A nanobody against a Deinococcus VapC toxin

The starting design was a nanobody of 117 residues that sat against a largely helical face of its target, a VapC family toxin from a type II toxin-antitoxin system of Deinococcus. Every structure and every effect on binding described here was predicted by computation, not measured.

The target sequence: MIVLDASALLTYFFGEPGADQVEKRLPGSVMHTVNYAEVLSKLAERGLAPKAAEHQLEQAGLSQVIRIDAGTSADALAVARLRPLTRAAGLSLGDRYCLALADRLGVAAATTDRSWGTLDLGIPVEVLR

The starting binder sequence: QVQLQESGGGLVQPGGSLRLSCAASGSTVSRAAVGWYRQAPGKQREPVAISLQPGFPLYAEPVKGRFTISRDNAQNKVYLQMNSLKPEDTAVYYCWLYESGRKQESWGQGTQVTVSS

The predicted pose of the binder on its target:
């Protein structure tokens, strides 16, 4: 089990470098609902209505390979604690939700953003590229 | 340079079918997000069908169940099968490709589809 950030799933969907690496990690992966919102938002920028996109992704089998975690109120505290530790690397609020989920589940976080590779957070990070 | 060329448009009666074809050069369709958009007179260009990585086709609500996007990796082509056509499907249809590695969108010149009795 691994937690995916938005960059990883978008890399797979758009065939960017690293897509093959992400594909290998999709079965049994988890994504925070905040990061899933980022993915749906990128599709909306291309004119795909979010409700229709979400529904069709589920029908195409996305829910069979990725679980969307609804999150917990404790995630907000974890995200805030990560801010001073991740600020220099430029991680967004969404990135910190991904890391918070990985820590809560006791598994690695996966990203295609190389800046995560410089972090020493006690949370395993896999840069898929 | 990526170049996209559509074909297969034309005049068809309501309820009829057409198959649009898009030939790509300068990039491969097998590793790209690809799709079809359309633009009716006086309207903004809108998505019709977008295929993210093979296995994730997404359709606009008005065409779902009637249109099917597909790829031919060997010939480097993208298709749009349009069934049960309605007058409101009348538009110029554009092939679209997202170029991996360059983070650029490419567009064809368009092919006219007219659905009229």
């Amino acid at each position: 089990m691994i937690v995916l950030d938005a960059s990883a799933l978008l890399t797979y969907f758009f065939g960017e470098p690293g897509a093959d690496q992400v594909e290998k990690r999709l079965p049994g992966s988890v994504m925070h609902t905040v990061n899933y919102a980022e993915v749906l938002s990128k599709l909306a920028e291309r004119g795909l209505a979010p409700k229709a996109a979400e529904h069709q992704l589920e029908q195409a089998g996305l829910s069979q390979v990725i679980r969307i975690d609804a999150g917990t109120s404790a995630d907000a505290l974890a995200v805030a604690r990560l801010r001073p530790l991740t600020r220099a690397a430029g991680l967004s609020l969404g990135d910190r939700y991904c890391l918070a989920l990985a820590d809560r589940l006791g598994v690695a976080a996966a990203t295609t953003d190389r800046s995560w590779g410089t972090l020493d957070l006690g949370i395993p990070v896999e840069v898929l590229r | 340079q990526v170049q996209l060329q559509e074909s297969g448009g034309g005049l068809v009666q309501p309820g009829g079918s057409l198959r649009l074809s898009c030939a790509a050069s300068g990039s491969t369709v097998s590793r790209a997000a690809v799709g079809w958009y359309r633009q009716a007179p006086g309207k903004q260009r809108e998505p019709v069908a977008i295929s993210l990585q093979p296995g994730f086709p997404l359709y606009a609500e008005p065409v779902k169940g009637r249109f099917t996007i597909s790829r031919d990796n060997a010939q480097n082509k993208v298709y749009l099968q349009m069934n049960s056509l309605k007058p409101e499907d009348t538009a110029v249809y554009y092939c679209w490709l997202y170029e991996s590695g360059r983070k650029q969108e490419s567009w064809g010149q368009g092919t006219q589809v007219t659905v009229s009795s």

Numbering runs sequentially along each chain and follows no antibody scheme. The binder's CDR2 laid I50, L52, F56 and L58 across a hydrophobic patch that included target F13, F14, L43, L48, L57 and L62. CDR3 met more polar ground around target E16 and R46, and framework residues added contacts of their own. Each step mutated the best design so far, called the reference, and was judged against it.

The first step was F56L, in CDR2, where the phenylalanine rested against target Y12, F13, L57, A60 and L62. In short, predicted binding was far worse, and the starting design remained the reference. Leucine reached only target F13 and L57, and the backbone hydrogen bond between binder Q53 and target F13 was lost, as was the contact of binder K103 with target E16. Leucine is hydrophobic too, but it probably could not cover the surface that a broad ring had covered.

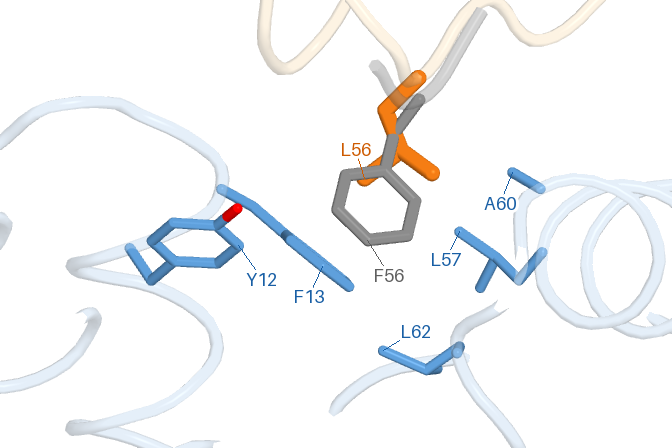
F56L is shown with the old side chain in gray, the new one in orange, and target Y12, F13, L57, A60 and L62 in blue. Here and below, any dashes link polar atoms that lie close in one sampled model; some don't hold up in repeat predictions, and the text doesn't count them.

W96E replaced a CDR3 tryptophan that lay against target R46. The computed verdict was a loss, and the mutation was dropped. The glutamate formed a salt bridge with R46, but binder G101 and K103 lost their contacts with target E16. An ion pair must pay for shedding water, and this one apparently did not make up for the missing ring and the disturbance nearby.

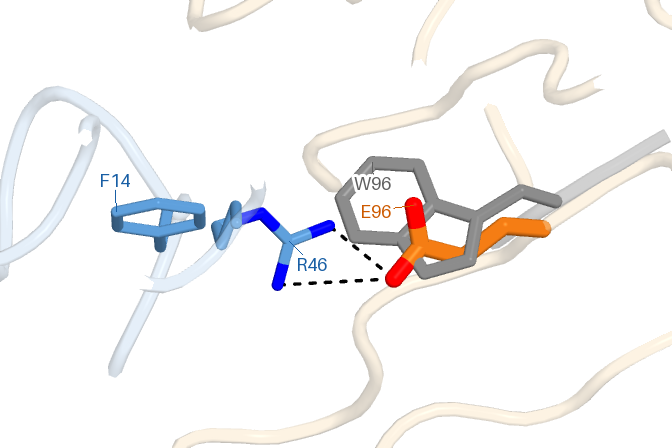
W96E is shown with target F14 and R46.

P54G+F56Y changed two CDR2 residues. The proline had no steady contact with the target, while the phenylalanine covered the patch around target F13 and L57. Introduced together, the mutations were predicted to improve binding, and the variant became the reference. G54 grazed target Y12, and Y56 lay against target F13, L57, A60 and L62. Binder L58 and Y59 gained packing against target L43 and Q56 respectively, while binder Y37 and W96 lost contacts with target R46 and binder K64 stopped leaning on target Q56. Glycine may have let the loop settle while tyrosine preserved the aromatic fit, but neither mutation could be credited alone.

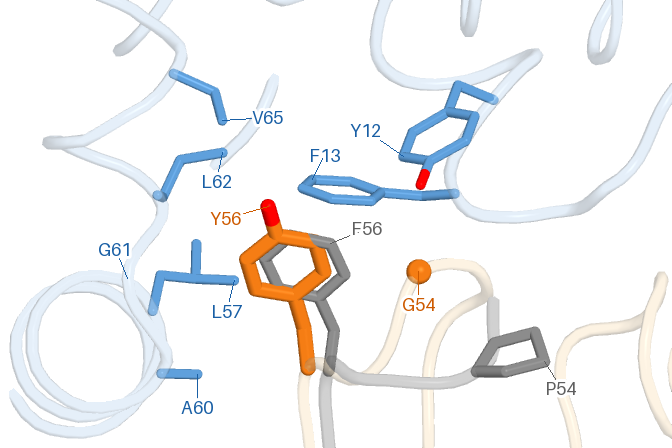
P54G+F56Y is shown with target Y12, F13, L57, A60, G61, L62 and V65.

R31K altered a CDR1 arginine that, in the new reference, formed a salt bridge with target D20. In a word, the prediction was neutral, and arginine stayed. Lysine made the same bridge, although binder Q53 lost its hydrogen bond to the backbone of target Y12. Either long, positively charged side chain seemed able to serve the aspartate.

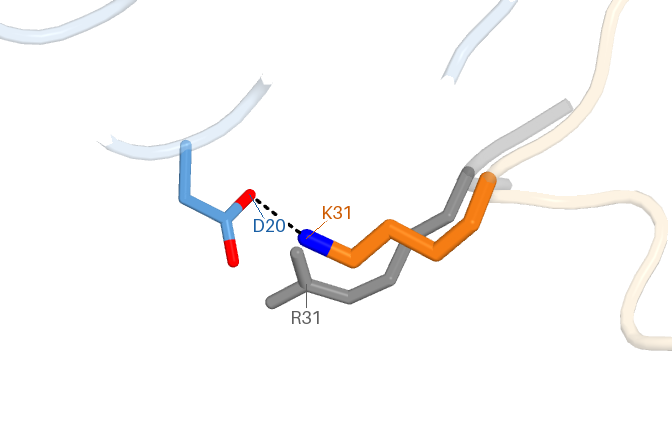
R31K is shown with target D20.

K103R exchanged a CDR3 lysine that sat near another positive charge, target R129. The call on predicted binding was no real change, and the reference stood. Arginine sat near R129 as well, and no other contacts shifted. The swap presumably left the local balance of charges much as it had been.

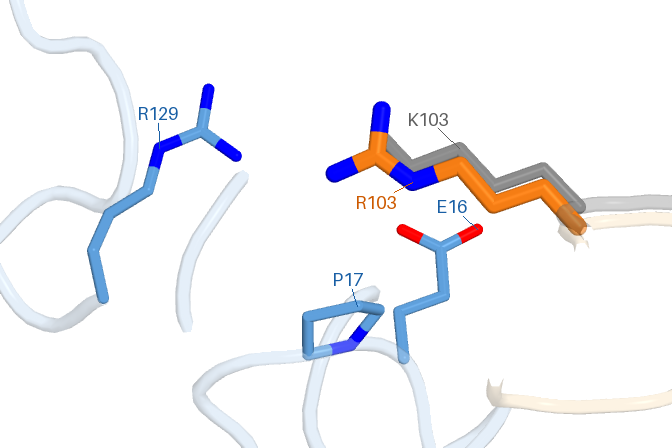
K103R is shown with target E16, P17 and R129.

A33L+Y56I changed a CDR1 alanine that touched target F14, along with the CDR2 tyrosine lying on target F13, L57, A60 and L62. In this binder, the pair was predicted to impair binding severely, and it was discarded. The variant could not be placed reliably on the target, so there were no new contacts to read. Crowding at position 33 and loss of the ring at 56 were both plausible causes, and this step could not separate them.

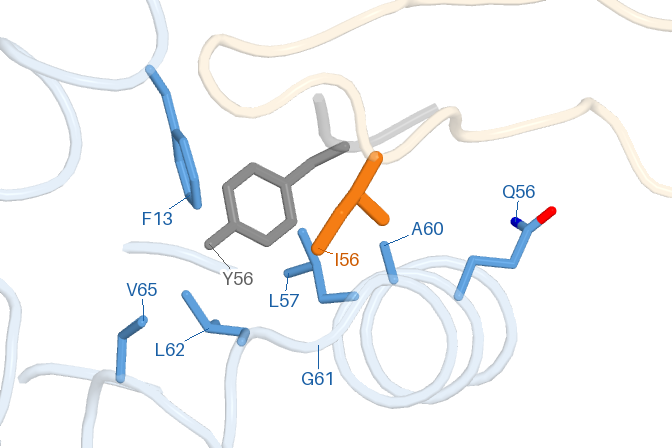
Y56I is shown with the variant laid onto the earlier design's pose, beside target F13, Q56, L57, A60, G61, L62 and V65.

G54F+Y56L replaced the glycine that grazed target Y12 and the same tyrosine on the hydrophobic patch. Put simply, modelled binding was worse, and neither mutation was kept. The binder adopted a different pose, with F54 against target F13, F14, L43, L48 and L57. L56 moved to target F14 and G15 and made a backbone hydrogen bond with target F13. The patch appeared to attract whichever ring was available, at the cost of a less favorable overall arrangement.

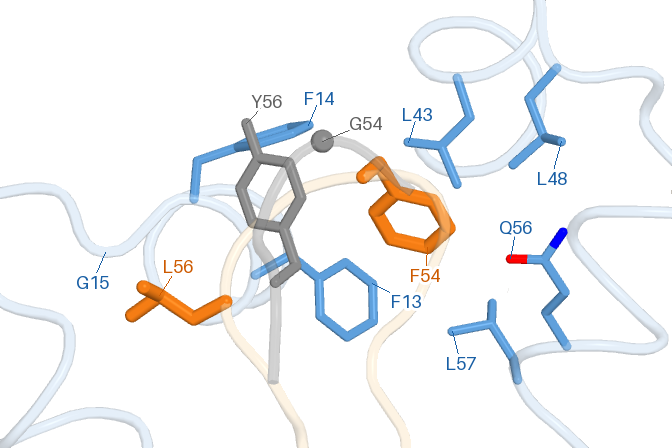
G54F+Y56L is shown with the old binder laid onto the new pose, beside target F13, F14, G15, L43, L48, Q56 and L57.

Y56R put arginine in place of the tyrosine that covered target F13, L57, A60 and L62. The predicted result was a large loss, and tyrosine was retained. No dependable bound arrangement emerged. Burying a charge among nonpolar side chains is costly, and together with the earlier substitutions this suggested that the site preferred an uncharged aromatic ring.

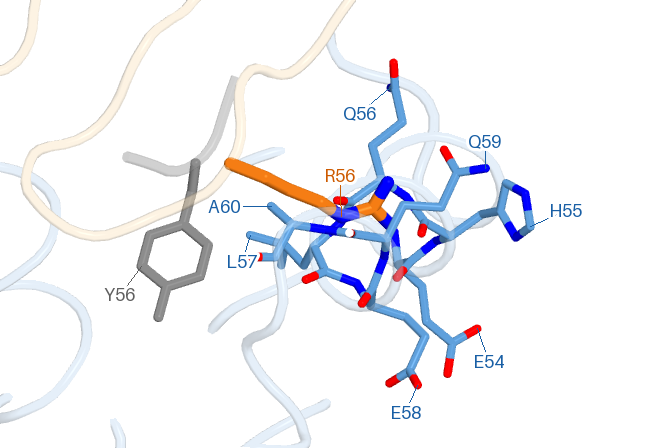
Y56R is shown with the variant laid onto the earlier design's pose, beside target residues E54 through A60.

G54L changed only the CDR2 glycine at the edge of target Y12. Once introduced, it greatly weakened predicted binding and was set aside. The complex had no trustworthy pose. A bulky side chain may not have fitted at this point in the loop in the existing binding mode, which would also agree with the rearrangement seen in the variant carrying F54.

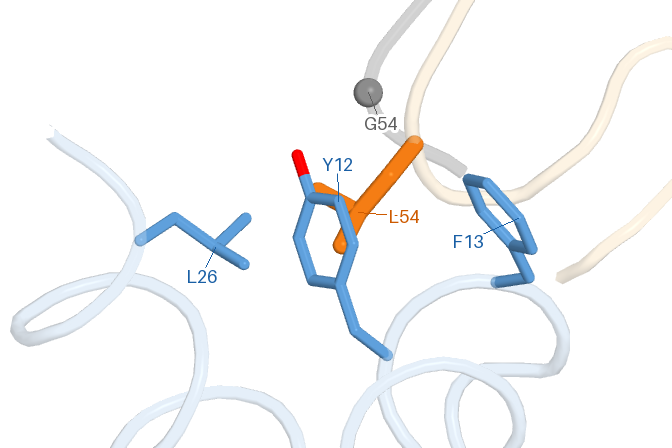
G54L is shown with the variant laid onto the earlier design's pose, beside target Y12, F13 and L26.

K103N placed a neutral amide where the CDR3 lysine approached target R129. The one-word summary of the prediction was worse, so lysine stayed. Asparagine only brushed target E16 and P17. Binder Q53 lost its hydrogen bond to target Y12, although binder E61 and K64 gained contacts with target A52 and Q56. Since arginine had been tolerated, a long positive side chain near target E16 was perhaps worth more than relief from the like charge.

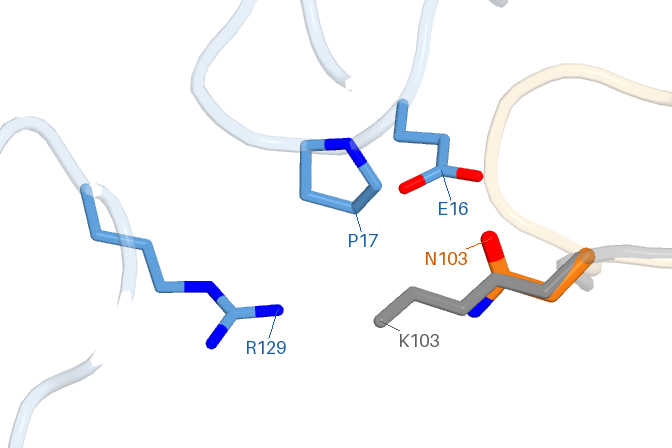
K103N is shown with target E16, P17 and R129.

G55F added a ring to a CDR2 glycine that lightly touched target A60. The binding call was a large predicted loss, and the reference was unchanged. The variant found no well-defined position on the target. Glycine permits tight turns and close approaches, so phenylalanine may have distorted or crowded the loop that presented binder Y56.

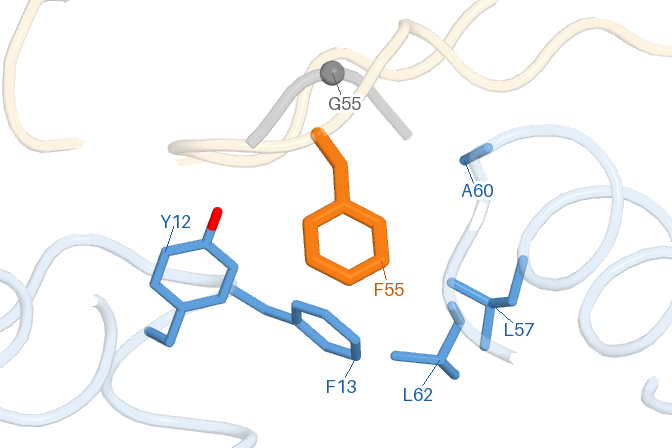
G55F is shown with target Y12, F13, L57, A60 and L62.

Y98L replaced a CDR3 tyrosine that lay against target F14 and E16 and hydrogen-bonded to the latter. Placed in the reference, it sharply impaired computed binding and was rejected. Leucine still touched F14 but no longer engaged E16, and binder Q53 lost its hydrogen bond to target Y12. Tyrosine probably suited this boundary because it offered a ring to the nonpolar neighbor and a hydroxyl to the acidic one.

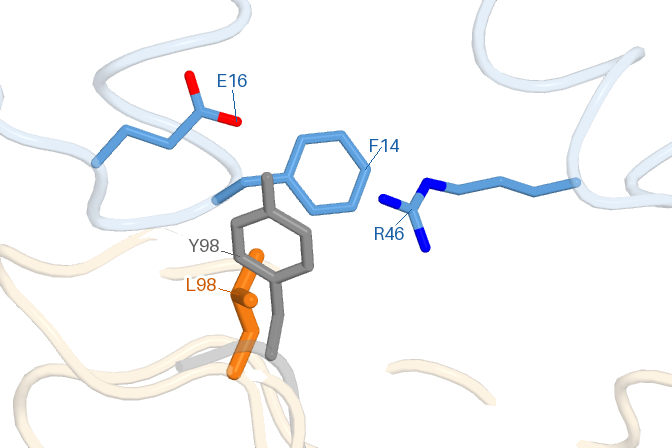
Y98L is shown with target F14, E16 and R46.

R31I substituted a branched hydrophobic residue for the CDR1 arginine paired with target D20. In brief, expected binding was far worse, and arginine was kept. Isoleucine made only glancing contact with target F14 and G15. Binder L52 lost target L43, while binder E61 and K64 picked up target A52 and Q56. Set beside the neutral result for lysine, this pointed to the salt bridge as the important feature of the position.

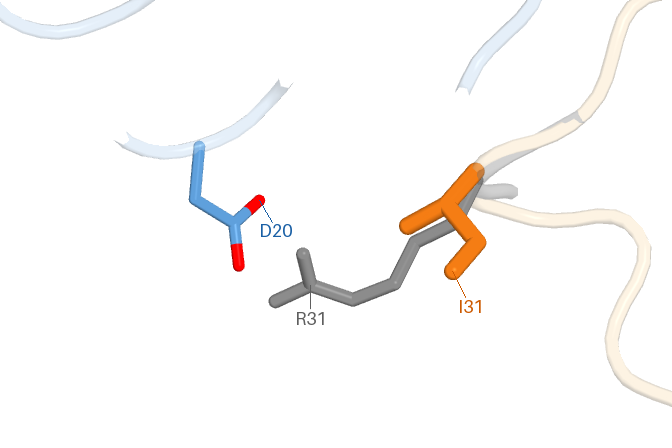
R31I is shown with target D20.

S100A removed the hydroxyl from a CDR3 serine that touched target G15 and hydrogen-bonded to its backbone. The computed verdict was essentially no change, and the mutation was not adopted. Alanine rested against target E16, and binder E61 and K64 again gained contacts with target A52 and Q56. The serine's hydrogen bond seemed to bring little net benefit, as is common where water can supply an equivalent one.

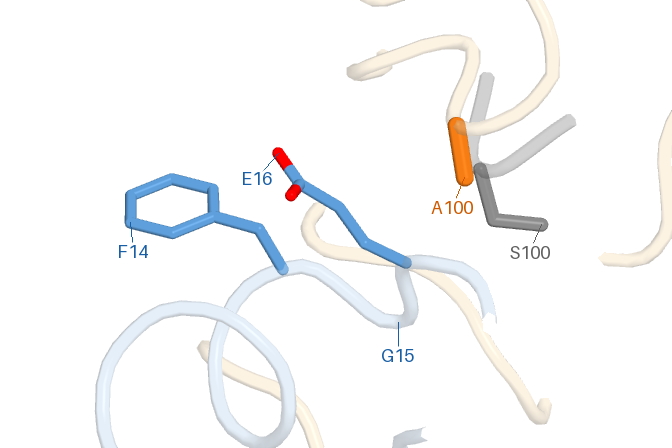
S100A is shown with target F14, G15 and E16.

L58M altered a CDR2 leucine nestled among target L43, L48, Q56 and L57. In this setting, methionine was predicted to damage binding greatly, and leucine remained. No reliable pose was obtained, so contacts could not explain so large an effect from so mild a substitution. The site may have depended on the compact, branched shape of leucine.

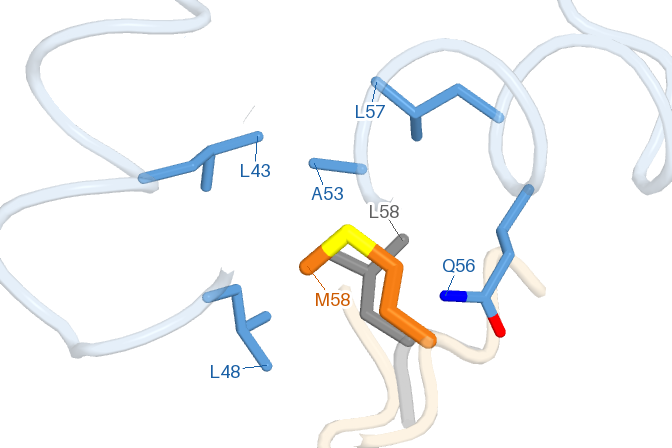
L58M is shown with target L43, L48, A53, Q56 and L57.

Q53L replaced a CDR2 glutamine that touched target Y12 and F13, hydrogen-bonded to the backbone of Y12, and paired its own backbone with that of F13. In a word, predicted binding was better, and this variant became the reference. Leucine kept the backbone pairing and lay against target F13 and G15, giving up Y12. Binder E61 and K64 gained target A52 and Q56, but those contacts had also appeared in variants that did not improve. The likelier explanation was that a nonpolar side chain suited the surface beside target F13.

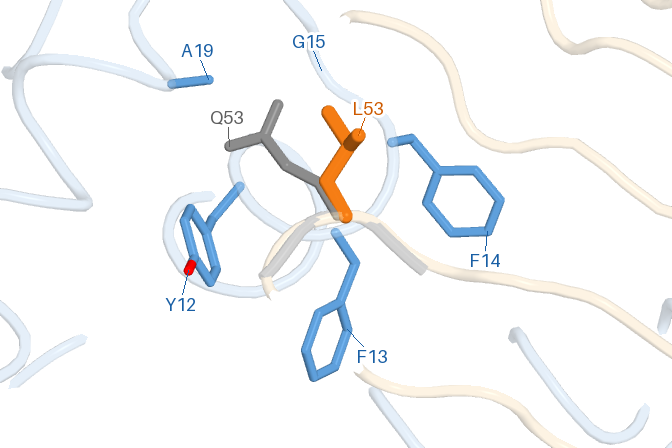
Q53L is shown with target Y12, F13, F14, G15 and A19.

S100G removed the side chain of the CDR3 serine, which now touched target E16 and still bonded to the backbone of target G15. The call was a predicted gain, and the mutation was carried into the reference. Glycine only skimmed target F14, G15, E16 and P17, so direct contacts did not account for the result. Because alanine had been neutral, albeit in the previous reference, the benefit may have come from glycine's backbone freedom or its ability to approach the target loop closely.

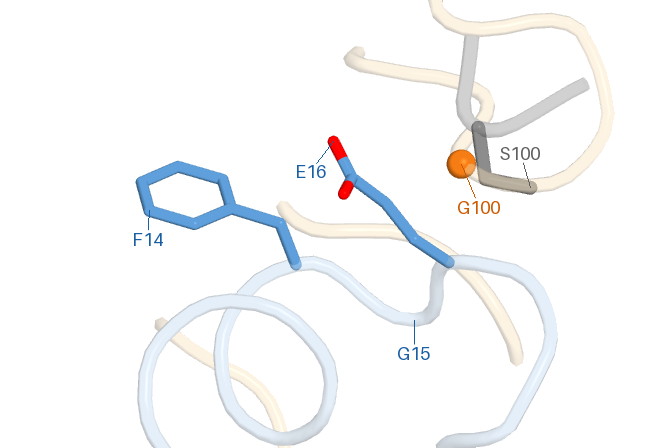
S100G is shown with target F14, G15 and E16.

Y98Q put an amide in place of the CDR3 tyrosine that spanned target F14 and E16 and hydrogen-bonded to E16. When introduced, it impaired modelled binding, and tyrosine was retained. Glutamine touched target F14 but directed its hydrogen bond to target R46. Binder W96 gained contact with F14, while binder K103 lost contact with E16. Like leucine before it, glutamine left E16 unengaged, suggesting that a hydrogen bond elsewhere could not replace the tyrosine's reach to that residue.

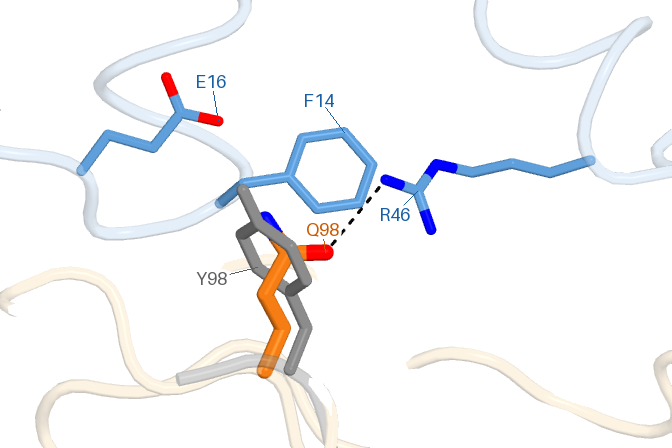
Y98Q is shown with target F14, E16 and R46.

The best design overall carried Q53L+P54G+F56Y+S100G. It was predicted to bind far better than the starting design, and its interface was modelled with confidence.

The final binder sequence: QVQLQESGGGLVQPGGSLRLSCAASGSTVSRAAVGWYRQAPGKQREPVAISLLGGYPLYAEPVKGRFTISRDNAQNKVYLQMNSLKPEDTAVYYCWLYEGGRKQESWGQGTQVTVSS

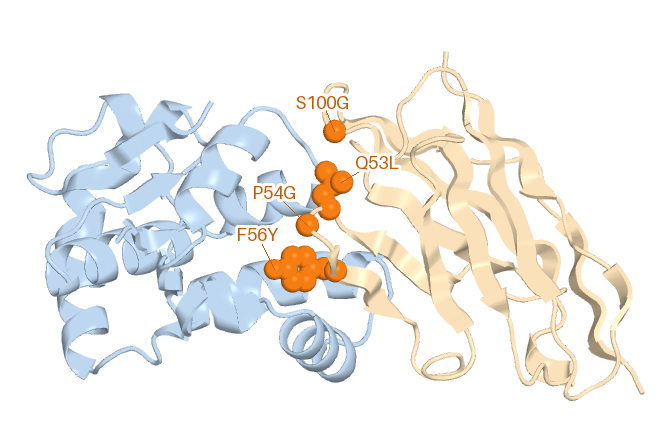
The whole final complex is shown with the target in pale blue, the binder in pale orange, and the side chains that differ from the start as orange spheres.

Taken together, the predictions favored a closely fitted, nonpolar CDR2 over the target's hydrophobic patch. That meant an aromatic ring at binder position 56 against target F13, L57, A60 and L62, leucine at 58 among target L43, L48 and L57, and leucine at 53 with its backbone bonded to target F13. Binder A33, P47, I50 and L52 completed the nonpolar surface, although none was varied alone. Around this core, the predictions favored a positive charge at binder 31 for target D20, tyrosine at 98 for target F14 and E16, and lysine or arginine at 103. At target R46, which paired with binder E105, they preferred tryptophan to glutamate at binder 96.

The predictions also favored glycine at binder 100 and a CDR2 turn with glycines at 54 and 55, all places where direct contact was slight. They argued against adding bulk to that turn, putting an aliphatic or charged residue at 56, exchanging leucine for methionine at 58, removing the positive charge at 31 or 103, or giving up the tyrosine that reached target E16.